Target: DUF5348 domain-containing protein from Lachnospiraceae

Target sequence: MYEECQAEVRMQRMILKDGYYDETTYYCSVITYNPEEEDIYLLSGEAKLPVFSLDGIYECRIHTQEGEVSCVGVIEERYWNKLGNVIRVHVKNGFYKNLVN

Starting minibinder: NRLARVLRRFERRLDEFLERVQAREAAEGEGGEEDYDFPYRVRERVEVEEEGGRRRVRVRVEVELGPATEEEARELRRILEDFAEEVRRALRQ

Computed backbone of the complex, before any changes:
Amino acid sequence: MYEECQAEVRMQRMILKDGYYDETTYYCSVITYNPEEEDIYLLSGEAKLPVFSLDGIYECRIHTQEGEVSCVGVIEERYWNKLGNVIRVHVKNGFYKNLVN
Amino acid sequence: NRLARVLRRFERRLDEFLERVQAREAAEGEGGEEDYDFPYRVRERVEVEEEGGRRRVRVRVEVELGPATEEEARELRRILEDFAEEVRRALRQ
């Protein structure tokens, strides 16, 4: 589900009060979504490793054929393989649609 | 926030280290098939719970390297040891 969709990942808020807010938007593609574990696997399109914040809650904005859907979660895993930089986001509270105009 | 600064410093230091590991692996990797899963894998989580003015913080970091040089292993150990000490200091004060 959502496989090969383009996605944008950015910090929505910090877990710790007065932590460091990262305004960077990371452009990724969706590898897969595991609904049983509520994990989404993203492939980073950038050569440089994304700078993650352990203190960050991230929004993933996914562009599907049926429109844009979003989720929020924490980045719990990252690794590099033949595909590139892989990021696992553990989804909180499911998916929602952004404002449609 | 002392803990937030400690986390940011650790994250930056770890990321810089992992970029060097990735760059070395890419330079040494050739055509042909290499079947190892990844040169590194990081699992991270920070949870903060506040209850009645009391703060509970849980930090978990697991770093796994694939084929790594002895120098890379030593550097990673130092990074993690420094992080643990800095967290202890931040939480004590």

All structures and binding outcomes here are computed predictions, untested by experiment.

## Trial 1

Would the starting design with A4L, L18D, R43D and V61I be a stronger or a weaker candidate for binding the target?

Result: Far weaker, the prediction suggests, so the starting design remains the current lead. In its first helix, Ala4 rests against target Leu16 and Leu18 grazes target Leu49. On its strands, Arg43 forms a salt bridge with target Glu77 and Val61 just reaches target Leu54. The variant cannot be placed reliably. Asp43 may repel Glu77, and Asp18 may be ill suited beside a leucine, but the mutations' effects cannot be separated here.

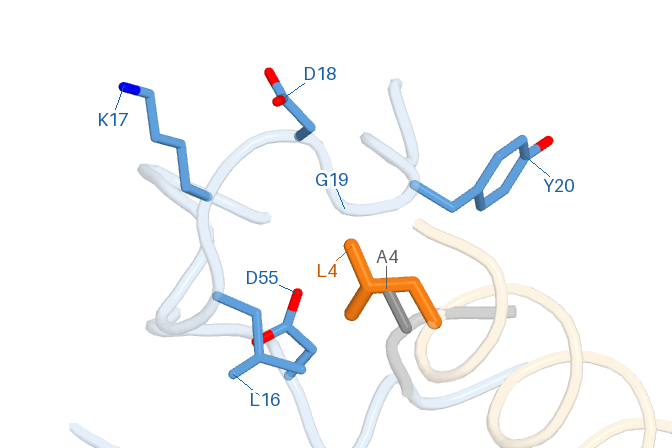
A4L laid onto the earlier design's pose, with the old side chain gray, the new one orange and target residues, including Leu16 and Tyr20, blue. Dashes in these pictures mark polar contacts in a single prediction; only those that persist from model to model count as bonds in the text.

## Trial 2

Consider L7S with R45Q. Does the pair raise, lower or preserve binding?

Result: It lowers predicted binding and is dropped. Binder Leu7, on the first helix, lightly touches target Leu16 and Leu54, while Arg45, on the first strand, pairs with target Glu76. No dependable complex emerges for the variant. Serine may be too small and polar for those leucines, though either mutation could be responsible.

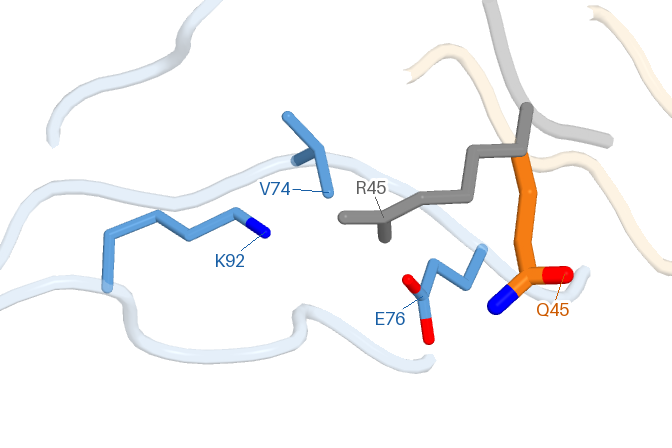
R45Q with target Val74, Glu76 and Lys92.

## Trial 3

What do E11D and Q22R do to affinity for the target?

Result: They raise predicted affinity, and both enter the current lead. Like the glutamate before it, binder Asp11 lies against target Ser53 and Leu54 and hydrogen-bonds to the Leu54 backbone. Further along the helix, Arg22 takes over glutamine's contact with target Trp80. Arginine often suits an aromatic face, but the contacts do not explain the gain, and binder Asp35 even loses its salt bridge to target Lys82.

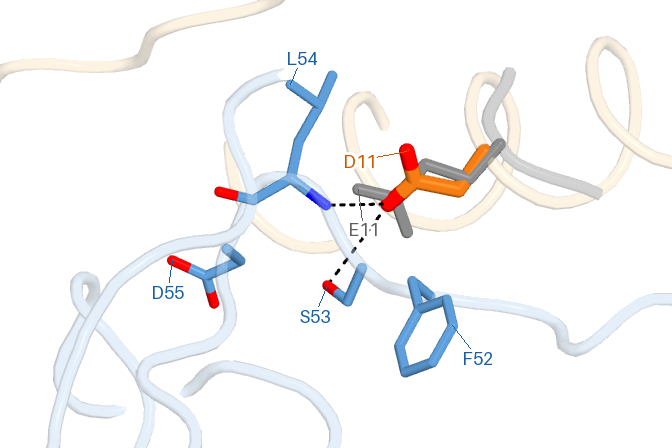
E11D with target Phe52, Ser53, Leu54 and Asp55.

## Trial 4

What do E19D and Y40F do to the interaction?

Result: Nothing notable; the modelled interaction holds, and neither is kept. The shorter acid at helix position 19 still meets target Leu49. On the binder's first strand, Phe40 retains tyrosine's packing against target Tyr79 and Trp80 and its backbone hydrogen bond with Trp80, so the hydroxyl appears dispensable.

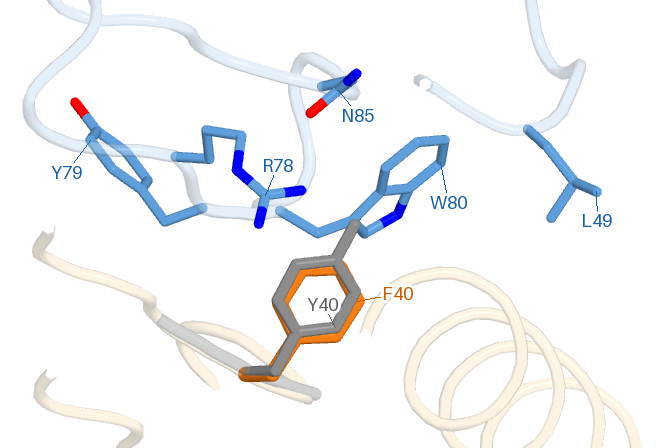
Y40F with target Leu49, Tyr79 and Trp80.

## Trial 5

Does R41H reduce binding to the target?

Result: No, predicted binding holds, and the current lead keeps Arg41. This strand residue lies against target Glu77 and Tyr79 and forms a salt bridge with Glu77. Histidine keeps both neighbours and offers a hydrogen bond instead, which seems an adequate replacement.

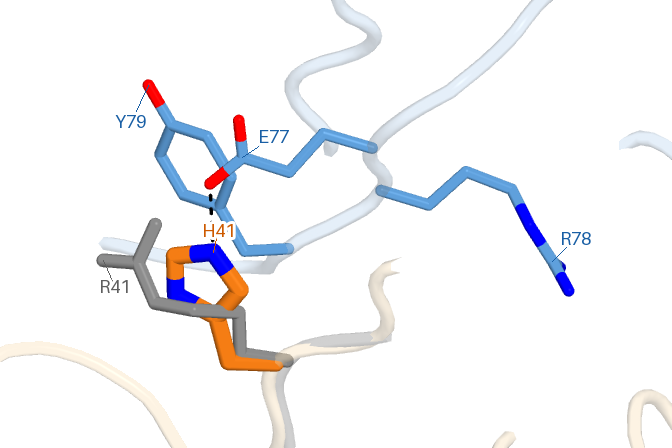
R41H with target Glu77, Arg78 and Tyr79.

## Trial 6

Does R22G reduce how well the binder holds onto the target?

Result: Yes, the predicted hold is reduced, so Arg22 stays. The arginine reaches from the binder's helix to target Trp80, whereas glycine makes no lasting contact. Losing that packing is a likely cause, and glycine's flexibility may also unsettle the helix.

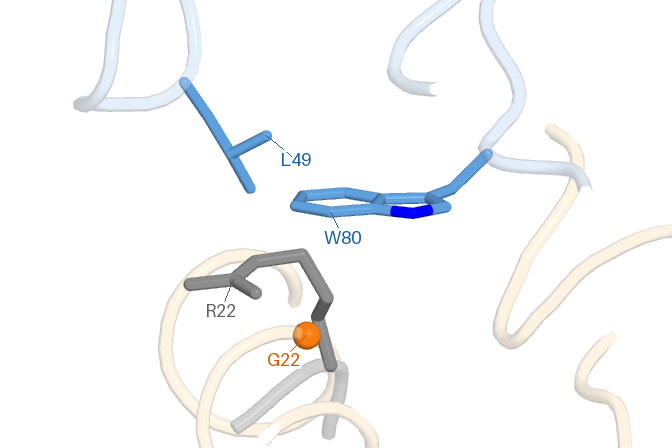
R22G with target Leu49 and Trp80.

## Trial 7

Would a variant with D11Y and L14Y be a stronger or a weaker candidate?

Result: Weaker, by prediction, and it is set aside. Binder Asp11 hydrogen-bonds to the backbone of target Leu54, and Leu14, a helical turn away, brushes target Arg78. The variant has no trustworthy placement. Bulky rings may crowd this region and break the hydrogen bond, but neither mutation is tested alone.

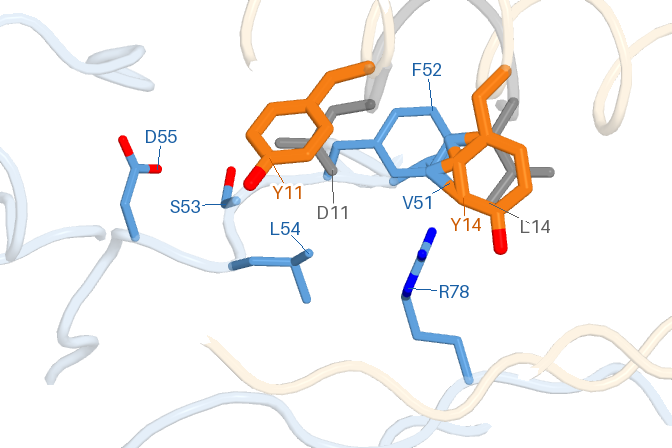
D11Y and L14Y with target Ser53, Leu54 and Arg78.

## Trial 8

Consider V61I alone. Does it raise, lower or preserve binding?

Result: It preserves computed binding and is not adopted. On the binder's second strand, isoleucine's extra carbon turns a glancing touch of target Leu54 into fuller packing, while binder Glu19 loses contact with target Leu49. This tolerance suggests that the setback in trial 1 comes from the other mutations.

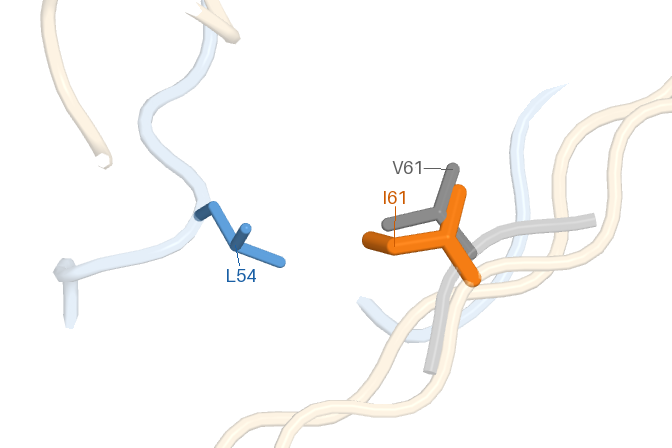
V61I with target Leu54.

## Trial 9

What does L7H do to affinity for the target?

Result: It lowers expected affinity, so Leu7 remains. This binder residue only skims target Leu16, Leu54 and Asp55, yet with histidine the bound arrangement becomes uncertain. Together with the serine variant in trial 2, this suggests that the position needs a hydrophobic side chain, perhaps to seat the helix.

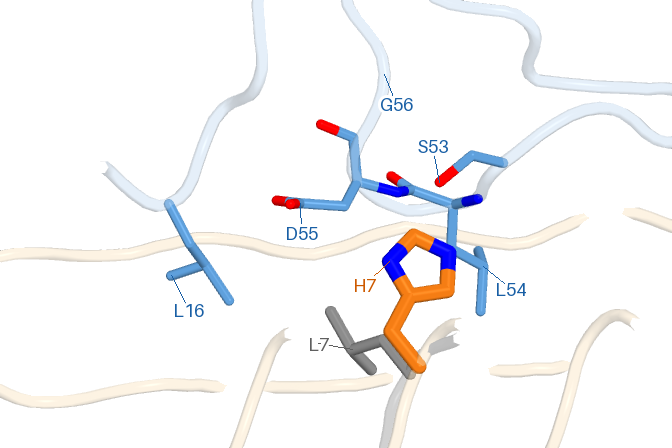
L7H laid onto the earlier design's pose, with target Leu16, Leu54 and Asp55.

## Trial 10

What do E19L, R41Q, E44M and F83A do to the interaction?

Result: They greatly loosen the predicted interaction and are discarded. In the current lead, Glu19 meets target Leu49, while Arg41 and Glu44 form salt bridges with target Glu77 and Arg78, respectively. Phe83, on the binder's second helix, has no persistent target contact. The variant yields no reliable complex. Removing the charge pairs could hurt, as could a cavity left in the binder by Ala83.

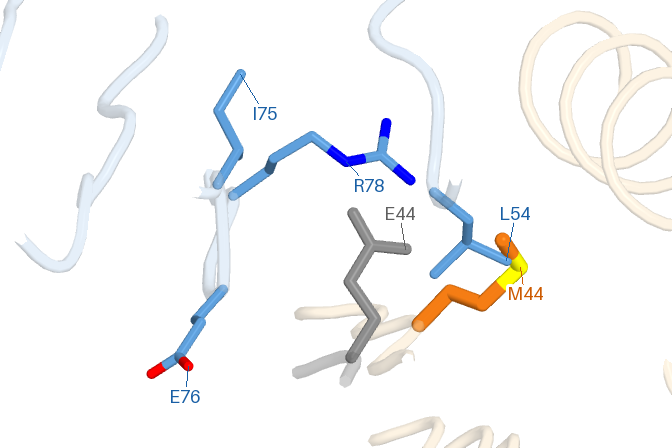
E44M laid onto the earlier design's pose, with target Leu54, Glu76 and Arg78.

## Trial 11

Does D15N reduce binding to the target?

Result: No, it increases predicted binding and joins the current lead. Binder Asp15, on the first helix, forms a salt bridge with target Arg78. Asparagine gives this up, hydrogen-bonds to the backbone of target Leu49 and settles against Val51. Its amide can donate a hydrogen bond, as a carboxylate cannot, which may suit this target loop.

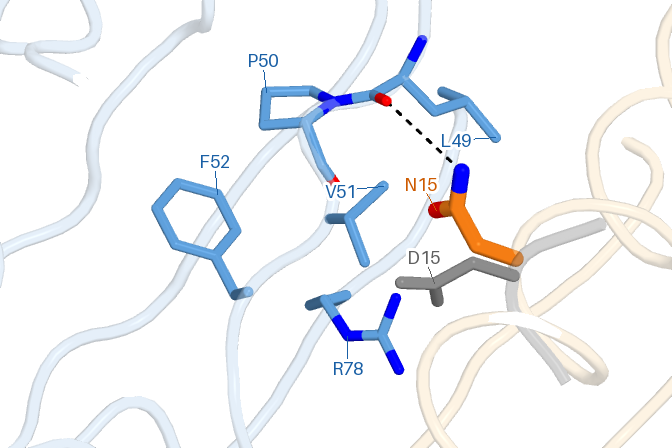
D15N with target Leu49, Val51 and Arg78.

## Trial 12

Does N15E weaken the binder's hold on the target?

Result: Yes, the modelled hold is reduced, and Asn15 stays. Glutamate touches target Leu49 and Val51 but lacks asparagine's hydrogen bond to the Leu49 backbone. Both acids fare worse here than the amide, supporting the idea that a neutral donor is preferred.

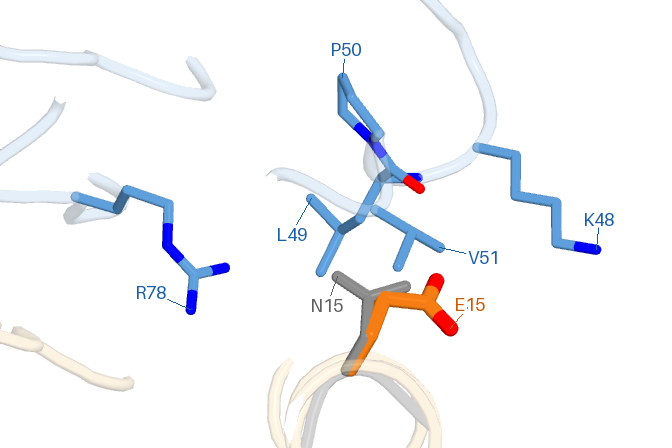
N15E with target Leu49, Val51 and Arg78.

## Trial 13

Would the E44Q variant be a stronger or a weaker candidate?

Result: Stronger, according to the prediction, and it becomes the current lead. On the binder's first strand, Gln44 keeps glutamate's packing against target Leu54 and Glu76 and its backbone pairing with Glu76. The salt bridge to target Arg78 becomes a hydrogen bond, and a new bond reaches the backbone of target Ile75. The amide probably helps by serving as both donor and acceptor.

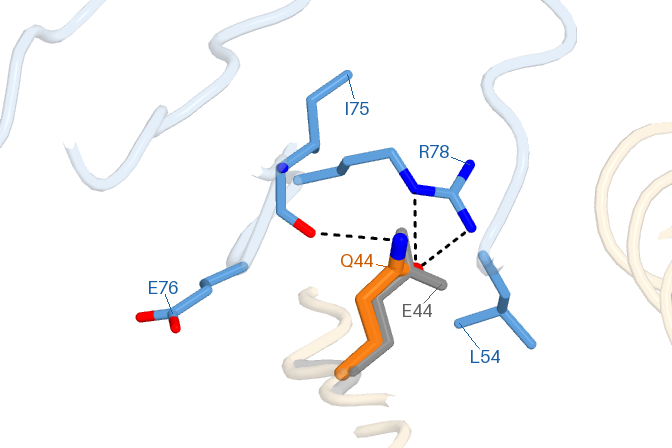
E44Q with target Leu54, Ile75, Glu76 and Arg78.

## Trial 14

Consider L18M with Q44F. Does the pair raise, lower or preserve binding?

Result: It sharply lowers predicted binding, and neither is kept. Binder Phe44 still meets target Leu54 and pairs with the Glu76 backbone, but its ring cannot make glutamine's hydrogen bonds to Ile75 and Arg78. Binder Met18 only grazes target Leu49, where leucine sits snugly. Either loss may matter, and new polar contacts elsewhere apparently do not compensate.

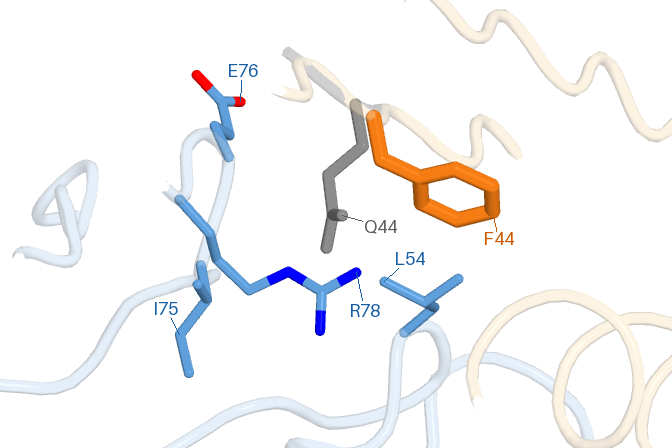
Q44F with target Leu54, Ile75, Glu76 and Arg78.

## Trial 15

What do F38Y and R45G do to affinity for the target?

Result: They raise computed affinity, and both are carried forward. In the binder's loop, Phe38 rests on target Asn81, whereas Tyr38 just brushes Trp80. On the strand, Gly45 gives up arginine's salt bridge with target Glu76 and scarcely reaches Leu54. These local changes do not explain the gain. Helix contacts also shift, with binder Leu7 meeting target Leu54 more fully, so the binder may sit slightly differently.

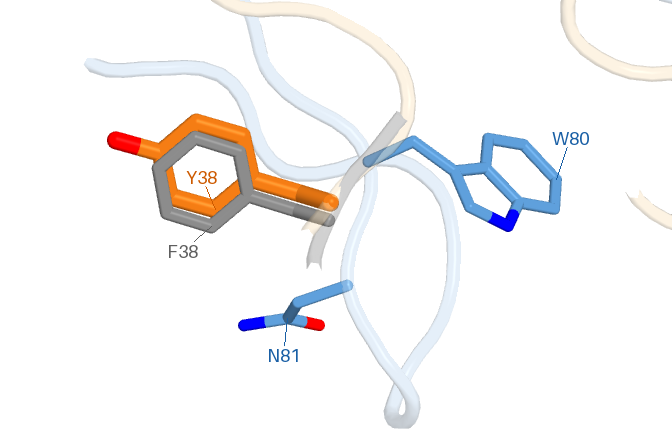
F38Y with target Trp80 and Asn81.

## Trial 16

What does D37E do to the interaction?

Result: Nothing notable; the predicted interaction holds, and the current lead is unchanged. Binder Asp37 lies in a loop without a consistent target partner. The longer glutamate makes only marginal contact with target Trp80, Asn81 and Lys82, apparently too little to matter.

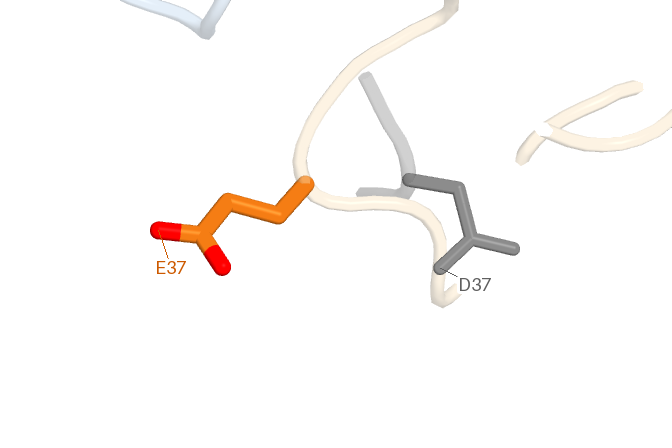
D37E, with no target residue close enough to be drawn.

## Trial 17

Do R9E, E30L, P39L and V42W together reduce binding?

Result: No, they increase predicted binding, and all enter the current lead. Binder positions 9 and 30 have no stable target contact before or after. On the first strand, Leu39 keeps proline's packing against target Trp80 and adds a backbone hydrogen bond to it. Trp42 keeps valine's backbone pairing with target Arg78 and adds packing against that residue. Extended strand pairing and an aromatic ring beside arginine are plausible benefits, though no mutation can be credited alone.

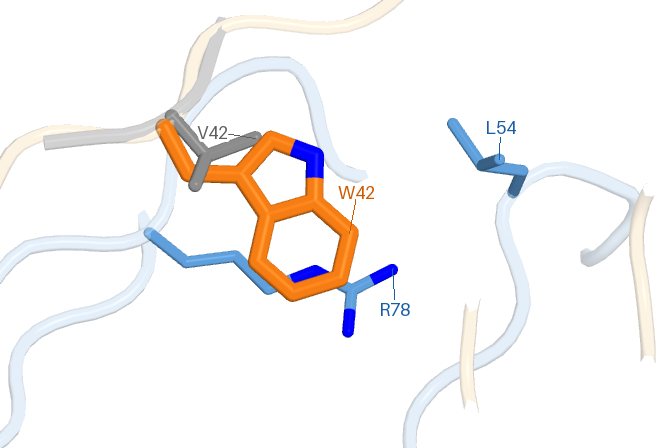
V42W with target Leu54 and Arg78.

## Trial 18

Does W42P reduce how well the binder holds onto the target?

Result: Yes, the predicted hold is greatly reduced, so Trp42 stays. Proline still shows packing and a backbone hydrogen bond with target Arg78, but binder Phe10 loses target Leu54 and binder Asp11 loses its salt bridge to Arg78. Unlike valine and tryptophan, proline lacks a backbone NH and fits strands poorly, so it may distort the wider interface.

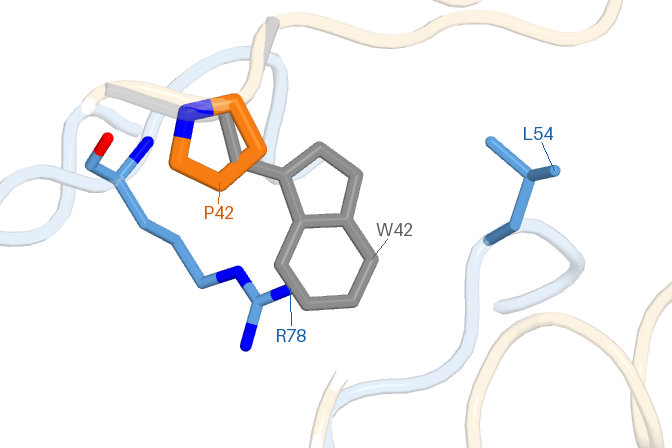
W42P with target Leu54 and Arg78.

## Trial 19

Would the Y40V variant be a stronger or a weaker candidate?

Result: Far weaker in the prediction, and Tyr40 is retained. Valine preserves the backbone hydrogen bond with target Trp80 but loses the ring's packing against Tyr79 and Trp80. Since phenylalanine is tolerated in trial 4, a large aromatic surface seems to be what matters.

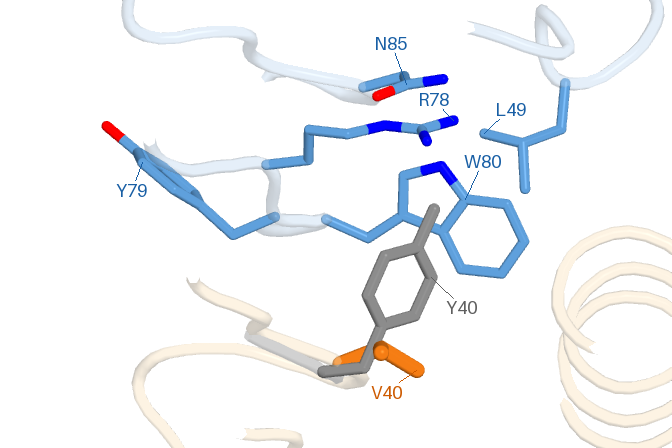
Y40V with target Leu49, Tyr79 and Trp80.

## What the target wants

The best design comes from trial 17 and is predicted to bind far better than the start. It carries R9E, E11D, D15N, Q22R, E30L, F38Y, P39L, V42W, E44Q and R45G.

Final sequence: NRLARVLREFDRRLNEFLERVRAREAAEGLGGEEDYDYLYRWRQGVEVEEEGGRRRVRVRVEVELGPATEEEARELRRILEDFAEEVRRALRQ

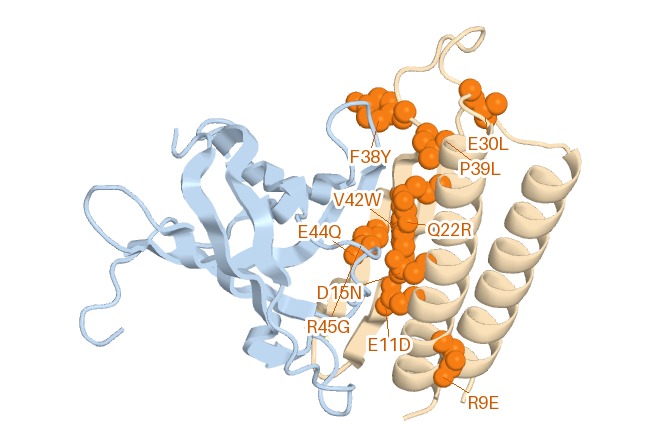
The whole final complex, with the target pale blue, the binder pale orange and side chains that differ from the start as orange spheres.

The predictions favor a binder strand, residues 39 to 44, that pairs with the backbone of target Glu76, Arg78 and Trp80. Along it, they favor an aromatic ring at 40, arginine or histidine at 41 facing target Glu77, and glutamine at 44. Binder Leu39, Trp42 and Arg43 also fit, though the evidence for choosing them comes mainly from combined mutations.

On the binder's first helix, the predictions favor leucine at 7, a small acid at 11 for the backbone of target Leu54, asparagine at 15 beside target Val51, and a long side chain such as arginine at 22 against target Trp80. Binder Phe10, Val46 and Val61 give target Leu54 hydrophobic cover.

The predictions argue against proline at binder position 42, glycine at 22, a small side chain at 40 and polar residues at 7. Less directly, they discourage tyrosines at 11 and 14, acids at 18 and 43, and nonpolar residues at 44. Salt bridges are not always worth keeping: at 15 and 44, neutral amides able to hydrogen-bond to the target's backbone are predicted to serve better than acids.